The target is a RidA family protein from Actinomycetes.

Target sequence: MSQGVRSGPWLFTSGQGPLDPATGEMPADFGAQARQALTNVEAVVAAAGGDRRSITRCTCYLADRTHFAEFNRVYREFFTDCSPLPARTTVVVRPVREGVLVEVDAVAALG

Starting minibinder sequence: SNESVEELKARIMRLIRRIARYGEARARMTRRGLVATVRDGDREHVYLAYPPRGEAVEPFKRGLRSILASLRRLLRRLRRR

Co-folded model of the target and the binder:
């Protein structure tokens, strides 16, 4: 399955979990997982020719509502130089893979 | 079998050339790893295999094999049209 599909100017990423794709390792810490998931989304967008500023929407899936405040801090830090911030939906889910605390998918505008 | 990175990349390039008969298709090594893009009708699929970090190449090989499998399925679908 592709990590991204482009239709016209829009790139749709698949869901990106918190695994480091180069090592297959997953951080235990929620903040580190959130940063890794967003970094994985960014990598797909960059592979298609965009950058962090191209991201217009994120859908965010958290395993536990108690992580919401920390997720917001990580998200704002990740998009510090982006204005406006991507449109966002955040929900609580039960992720399929054990140990996963966060997953993100995105839409990017590529021109 | 236990193919090398170069053998897996060569197989990907051969599949890309076959798929390109039906539309735009390319693959290249970048700083972010091997990136393949394939046009399929109104859509363009983006595949990424991340480069190895340090000495461990197996995660990269798994990514390359995943791309190979996806490209084979895509080629079969394109040929049936």
């Amino acid at each position: 399955m592709s990590q991204g599909v482009r239709s016209g100017p829009w790139l749709f990423t698949s869901g990106q979990g918190p695994l480091d794709p180069a090592t297959g390792e997953m951080p235990a810490d929620f903040g580190a997982q959130a940063r890794q998931a967003l970094t994985n989304v960014e990598a797909v967008v960059a592979a298609a020719g965009g950058d962090r500023r191209s991201i217009t929407r994120c859908t965010c899936y958290l395993a536990d509502r108690t992580h919401f405040a920390e997720f917001n801090r990580v998200y704002r830090e990740f998009f510090t130089d982006c204005s406006p911030l991507p449109a966002r939906t955040t929900v609580v889910v039960r992720p399929v893979r054990e140990g996963v605390l966060v997953e993100v998918d995105a839409v990017a505008a590529l021109g | 079998s236990n193919e090398s990175v170069e053998e897996l990349k060569a197989r990907i390039m051969r599949l890309i050339r076959r798929i390109a008969r039906y539309g735009e298709a390319r693959a290249r090594m970048t700083r972010r790893g091997l990136v393949a893009t394939v046009r399929d009708g109104d859509r363009e699929h983006v595949y990424l295999a991340y480069p190895p970090r340090g000495e461990a190449v197996e995660p990269f090989k798994r990514g390359l094999r995943s791309i190979l499998a996806s490209l084979r399925r895509l080629l079969r679908r394109l040929r049936r049209r």

All structures and binding changes described here are computational predictions, and none has been confirmed by measurement.

Should the binder carrying L48M, Y50A and R53D be considered a gain-of-binding variant? No, it is predicted to lose binding, so the starting design remains the parent sequence, on which new variants are built.

On the binder's third strand, M48 keeps the backbone hydrogen bond to target Q3 and extends its packing from target A43 to V44 and A47. Binder A50 still touches target P21 but no longer reaches A43. In the following loop, R53D removes a salt bridge with target D20 and puts a like charge near it. That reversal is a plausible cost, though its effect cannot be separated from the other mutations.

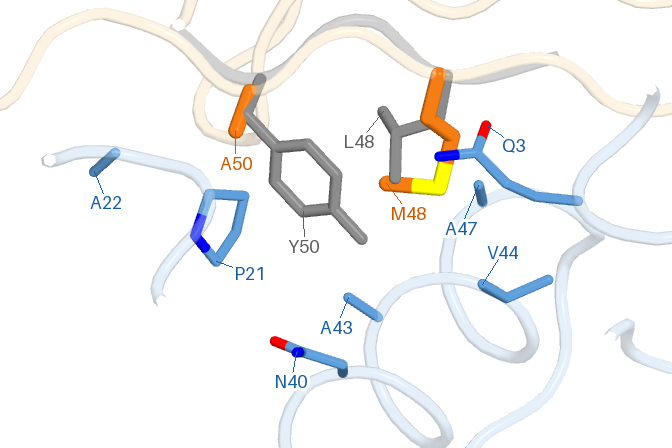
L48M and Y50A near target Q3, P21, A43, V44 and A47, with old side chains in gray, new ones in orange and target residues in blue. The close-ups each come from a single predicted structure, whose polar contacts are dashed; some don't hold up in repeat predictions, and the text doesn't count them.

True or false: do the Y47A, L48A, S70Q variant and the parent sequence bind the target about equally? False; the variant is predicted to bind worse and is set aside.

In the parent sequence, Y47 lies against target M1 and S2, while L48 rests on target A43 and makes its backbone hydrogen bond to Q3. Alanines at these strand positions only graze the target, and binder V46 stops packing against target G4. On the binder's second helix, Q70 touches target M1 and moves its hydrogen bond from the backbone of M1 to that of S2. This apparently cannot make up for the stripped strand.

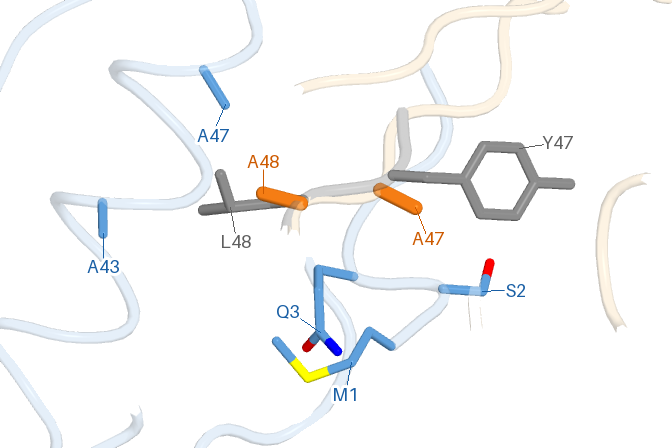
L48A and Y47A beside target M1, S2, Q3, A43 and A47.

Is it true that H45S, L48M and P59A together would impair recognition of the target? True, predicted recognition is severely impaired, and the parent sequence stays.

Before mutation, binder H45 hydrogen-bonds to target S2, binder L48 meets target Q3 and A43, and P59, on the binder's second helix, sits against target A22 and T23. The variant cannot be placed reliably on the target, so its new contacts are unknown. Disturbing the strand and the helix at once may leave too little to anchor it.

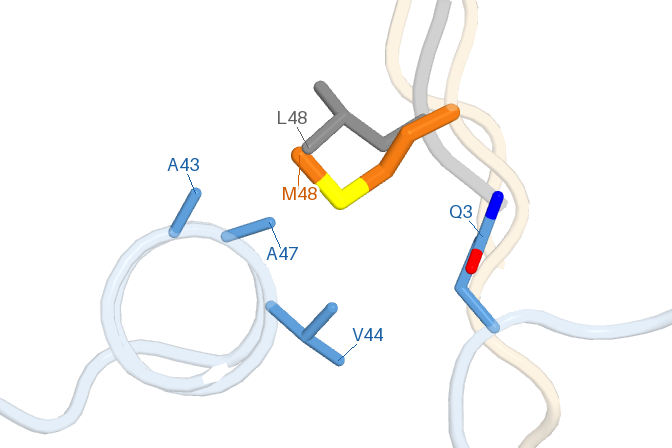
L48M with target Q3, A43, V44 and A47.

Does pairing V35Y with V46G make a gain-of-binding variant? No, the predicted loss of binding is large, and neither mutation is kept.

Binder V35, on the second strand, and V46, on the third, both pack against target A47. V46 also pairs its backbone with target Q3 and G4. No dependable bound structure emerges for the variant. Glycine removes the packing side chain and tends to destabilize strands, while tyrosine may crowd a space suited to valine, so either could be responsible.

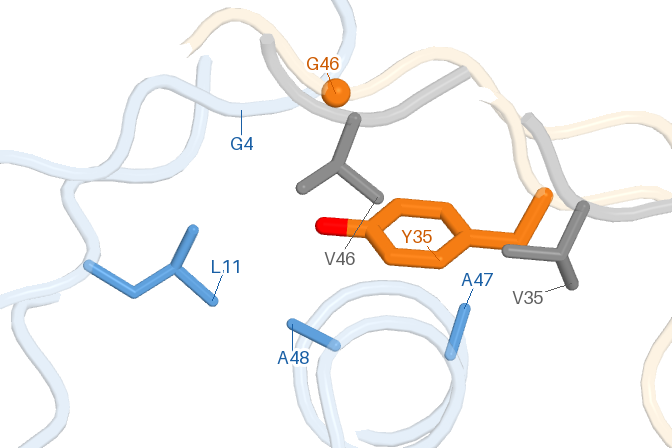
V46G and V35Y near target G4, L11, A47 and A48.

Is it true that the Y50L, P51M, R73F variant binds about as well as the parent sequence? No; its modelled binding is weaker, and it is dropped.

Binder L50 keeps the contact with target P21 and gives up A43, while binder L48 gains target A47. The binder's loop residue P51 and helix residue R73 only brush target A22 and M1, respectively, and their replacements make no lasting contact. These modest shifts do not reveal which mutation does the harm.

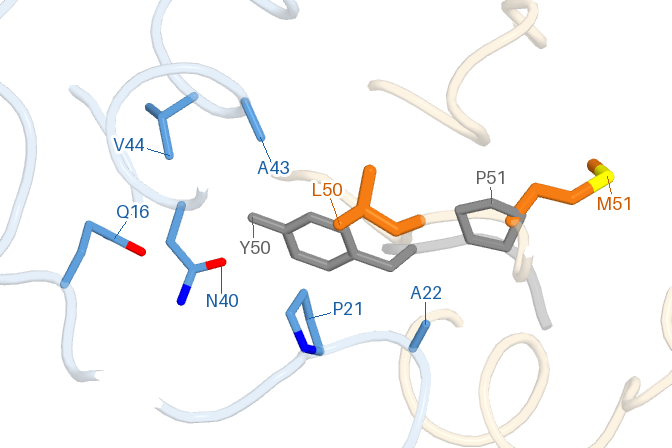
Y50L and P51M near target P21, A22, N40 and A43.

Would E44K with H45Y impair recognition of the target? Yes, recognition is predicted to suffer, so the parent sequence is retained.

Both positions lie on the binder's third strand. K44 preserves the backbone pairing with target R6, which needs no particular side chain. Y45 packs against target S2 and V5 but lacks the histidine's hydrogen bond to S2. The bulkier ring might fit poorly, or the new positive charge might be unwelcome near target R6; this variant cannot distinguish the two.

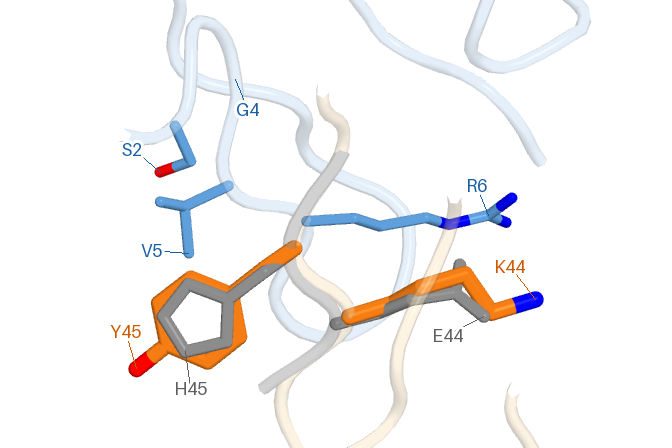
H45Y and E44K alongside target S2, G4, V5 and R6.

Should Y47E with R53L count as a gain-of-binding variant? No, it loses binding in the prediction and is not carried forward.

Binder E47 forms hydrogen bonds to the backbone of target S2 and Q3 and still packs against S2, but the tyrosine's contact with M1 is gone. Binder L53 stays against target A22, yet as a neutral residue it cannot form the salt bridge with D20. The added hydrogen bonds seem insufficient to repay these losses.

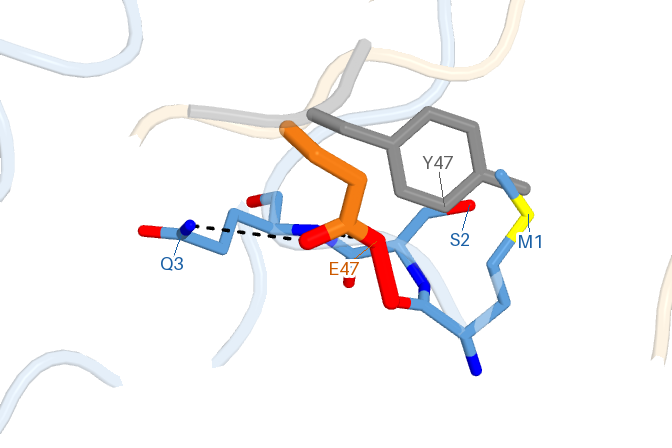
Y47E beside target M1, S2 and Q3.

True or false: is binding about equal for the parent sequence and a variant with Y47I and Y50F? False; the variant is expected to bind far worse, and it is discarded.

These third-strand tyrosines touch separate patches, with binder Y47 on target M1 and S2 and binder Y50 on target P21 and A43. The variant has no trustworthy placement from which to read contacts. Y47I replaces a ring with a branched chain, a bigger chemical change than the hydroxyl lost in Y50F, but neither is tested alone.

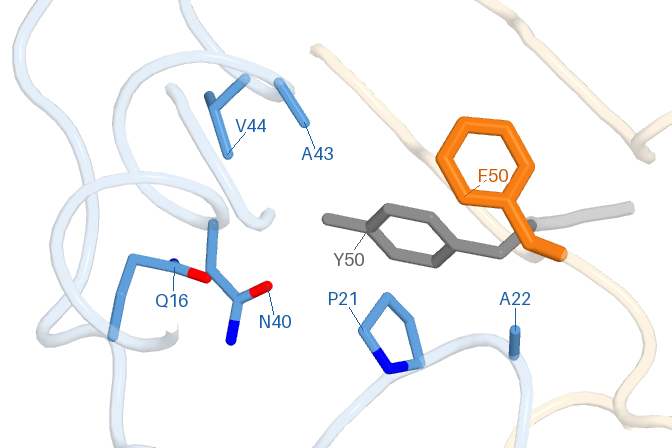
Y50F near target P21, A22, N40 and A43.

Is it true that F60L and L68I would impair recognition of the target? True, computed recognition declines, and the parent sequence is unchanged.

Both residues belong to the binder's second helix, and neither holds a steady contact with the target before or after mutation. The only new contact is between binder R32 and target A43, which does not explain the decline. Altered packing within the binder is one possibility.

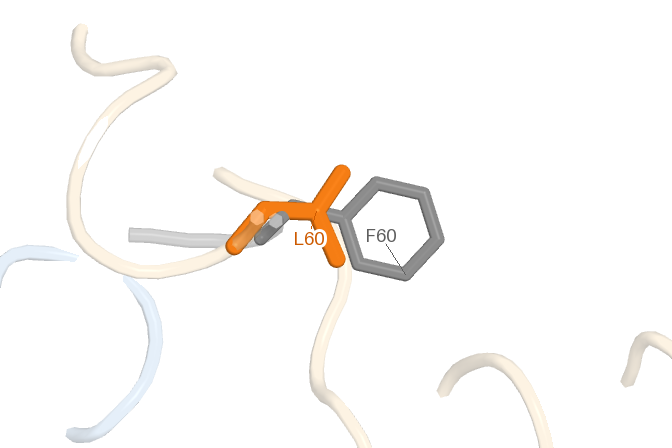
F60L on the binder, with no target residue close enough to be drawn.

Should H45N be considered a gain-of-binding variant? No, its predicted effect on binding is neutral, and the parent sequence keeps its histidine.

On the third strand, binder N45 rests against target S2 without the hydrogen bond that H45 makes. Because this mutation comes alone, it suggests that the bond is dispensable, at least when a compact polar side chain maintains the contact.

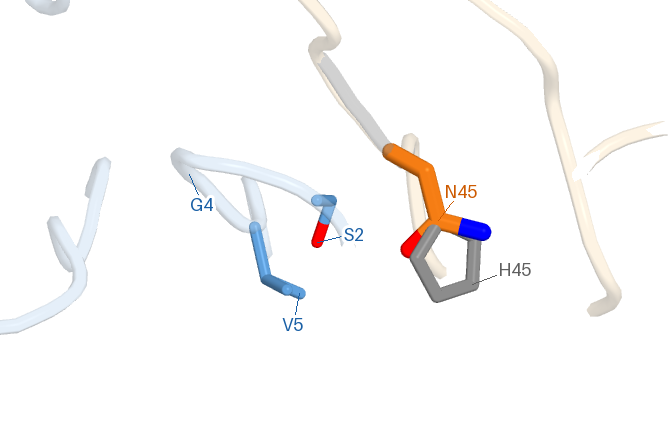
H45N with target S2, G4 and V5.

Do the R28F variant and the parent sequence bind the target about equally? No; the variant is predicted to bind much worse and is rejected.

R28 sits on the binder's first strand and has no persistent contact with the target. With phenylalanine there, no reliable complex is obtained, so contacts offer no explanation. The arginine may support the binder's fold or keep that surface suitably polar.

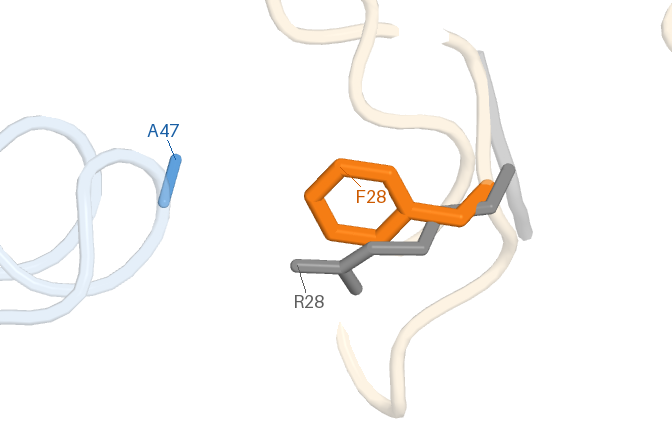
R28F with target A47.

Is it true that P51A and R53K would impair recognition of the target? Not true; recognition is predicted to improve, and this variant becomes the parent sequence.

Both mutations fall in the loop after the binder's third strand. K53 preserves the salt bridge with target D20 and the packing against A22, and it also reaches target T23. Binder A51, like the proline, only skims target A22. Elsewhere, binder R32 shifts from target A46 to A43. Keeping the positive charge while relaxing the proline's backbone constraint may let the loop settle better, although neither mutation can take the credit alone.

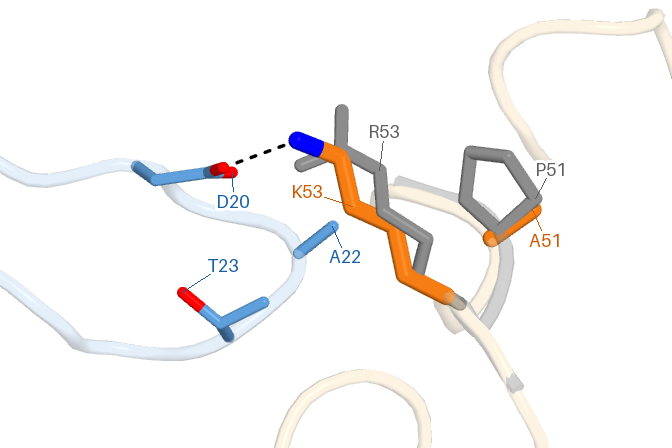
R53K and P51A beside target D20, A22 and T23.

Do E44V, L48F and K53A add up to a gain-of-binding variant? No, computed binding falls far below that of the new parent sequence, which is kept.

Binder V44 maintains the backbone pairing with target R6. Binder F48 packs against target A43 and A47 but loses the backbone hydrogen bond to Q3, perhaps because the ring displaces the strand. Binder A53 gives up the salt bridge with target D20 and scarcely reaches A22 and T23. Packing also disappears between binder R32 and target A43, and between binder H45 and target S2, so the damage appears widely spread.

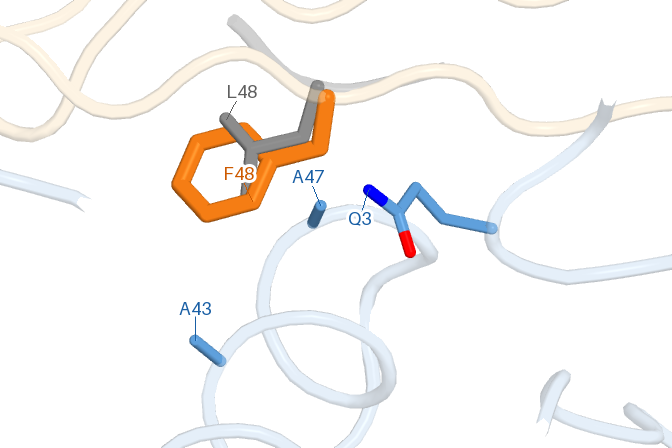
L48F near target Q3, A43 and A47.

True or false: does the L48W, Y50F, K53H variant bind about as well as the parent sequence? False; its predicted binding is far weaker, and none of the mutations is adopted.

Binder W48 keeps the backbone hydrogen bond to target Q3 and spreads over A43, V44 and A47, while binder R32 loses its contact with target A43. F50 touches target P21 and A43 just as the tyrosine does. H53, shorter than lysine and mostly uncharged, retains target A22 but loses T23 and the D20 salt bridge. The weakened loop contacts or the tryptophan's bulk could outweigh the broader coverage of the target helix.

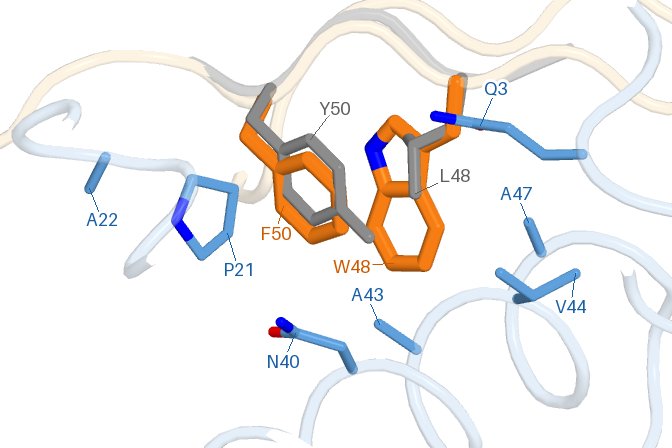
L48W and Y50F with target Q3, P21, A43, V44 and A47.

Would Y50V impair recognition of the target? No, modelled recognition improves, and Y50V joins the parent sequence.

Binder V50 keeps target P21 and trades A43 for A22. Around it, binder L48 gains target A47, binder R32 regains target A46, and binder K53 forms a backbone-to-backbone hydrogen bond with target A22. Here the gain belongs to a single mutation. Valine's compact, beta-branched shape suits a strand and may let the binder and target loops draw closer. Smaller size alone may not suffice, since alanine and leucine here both appear in variants predicted to be weaker, albeit with other mutations.

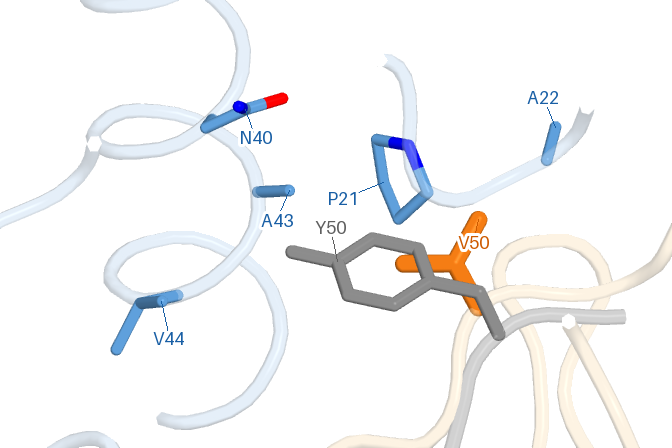
Y50V near target P21, A22, N40, A43 and V44.

Should R43H with A69R be considered a gain-of-binding variant? No, predicted binding is essentially unchanged, and the parent sequence stays as it is.

On the binder's third strand, H43 lies against target V5 as the arginine does. Position 69, on the second helix, makes no sustained contact as either alanine or arginine. The contact with target V5 therefore seems not to require arginine's length or charge.

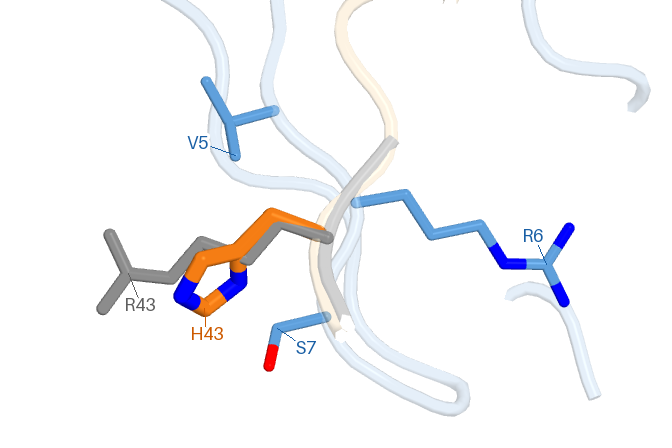
R43H alongside target V5, R6 and S7.

Is it true that a binder with V5P, G63Q and S70D binds about as well as the parent sequence? No; this variant is predicted to bind better, and it becomes the parent sequence.

On the binder's second helix, Q63 hydrogen-bonds to the backbone of target P21, where glycine has no steady contact. Binder D70, like the serine, packs against target M1 and hydrogen-bonds to its backbone. Binder position 5, on the first helix, does not engage the target in either form. Some packing is lost: binder R32 leaves target A46, binder Y47 leaves target M1, and binder P59 leaves target A22. The glutamine's new bond is a plausible source of the gain, but no variant isolates it.

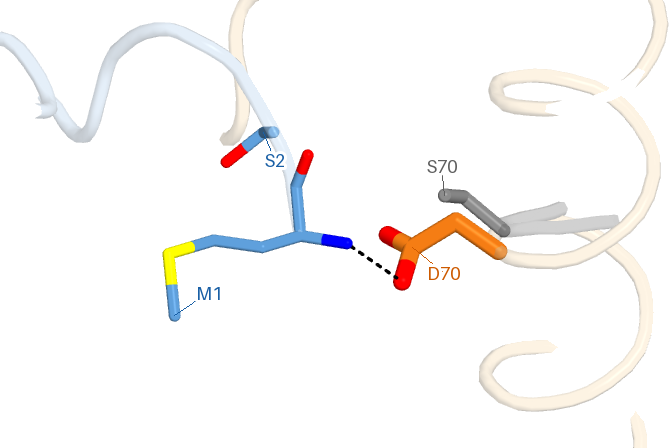
S70D beside target M1 and S2.

The best design overall carries V5P, Y50V, P51A, R53K, G63Q and S70D. It is predicted to bind far better than the starting design, and its interface is modelled with confidence.

Final sequence: SNESPEELKARIMRLIRRIARYGEARARMTRRGLVATVRDGDREHVYLAVAPKGEAVEPFKRQLRSILADLRRLLRRLRRR

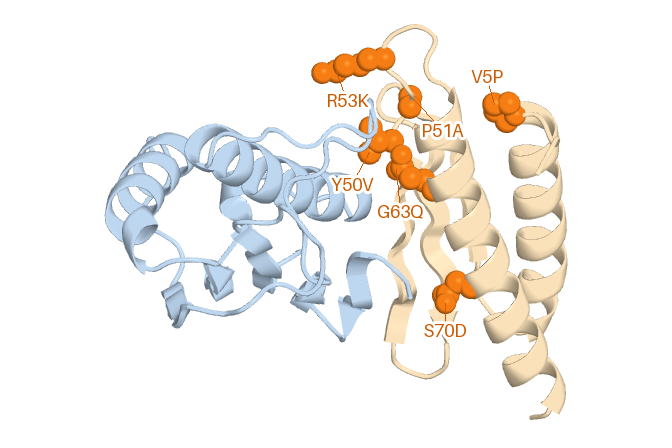
The whole final complex, with the target in pale blue, the binder in pale orange and side chains that differ from the start as orange spheres.

For this target, the predictions favor a binder strand that pairs with the target's N-terminal strand, through backbone hydrogen bonds from binder E44, V46 and L48 to target R6, G4 and Q3. Moderately sized aliphatic side chains at binder V35, V46 and L48 cover the target's helical patch of A43, A47 and A48. Binder Y47 is best left against target S2, while position 45 accepts histidine or asparagine and position 43 appears to accept arginine or histidine.

Facing the target loop from D20 to G24, the predictions favor valine at binder position 50, lysine at 53 with alanine at 51, proline at 59 and glutamine at 63. In the final model, K53 holds target A22 through its backbone and by packing, and the D20 salt bridge is not among its contacts, so that bridge may not be essential. At binder position 70, a short polar residue, serine or aspartate, engages the backbone of target M1.

The predictions disfavor glycine at binder position 46 together with tyrosine at 35, replacements for Y47 or L48, especially aromatic ones at 48, and acidic or uncharged residues at 53. Those warnings all come from variants with several mutations. R28F is strongly disfavored on its own, so even a residue with no steady target contact should be changed with care.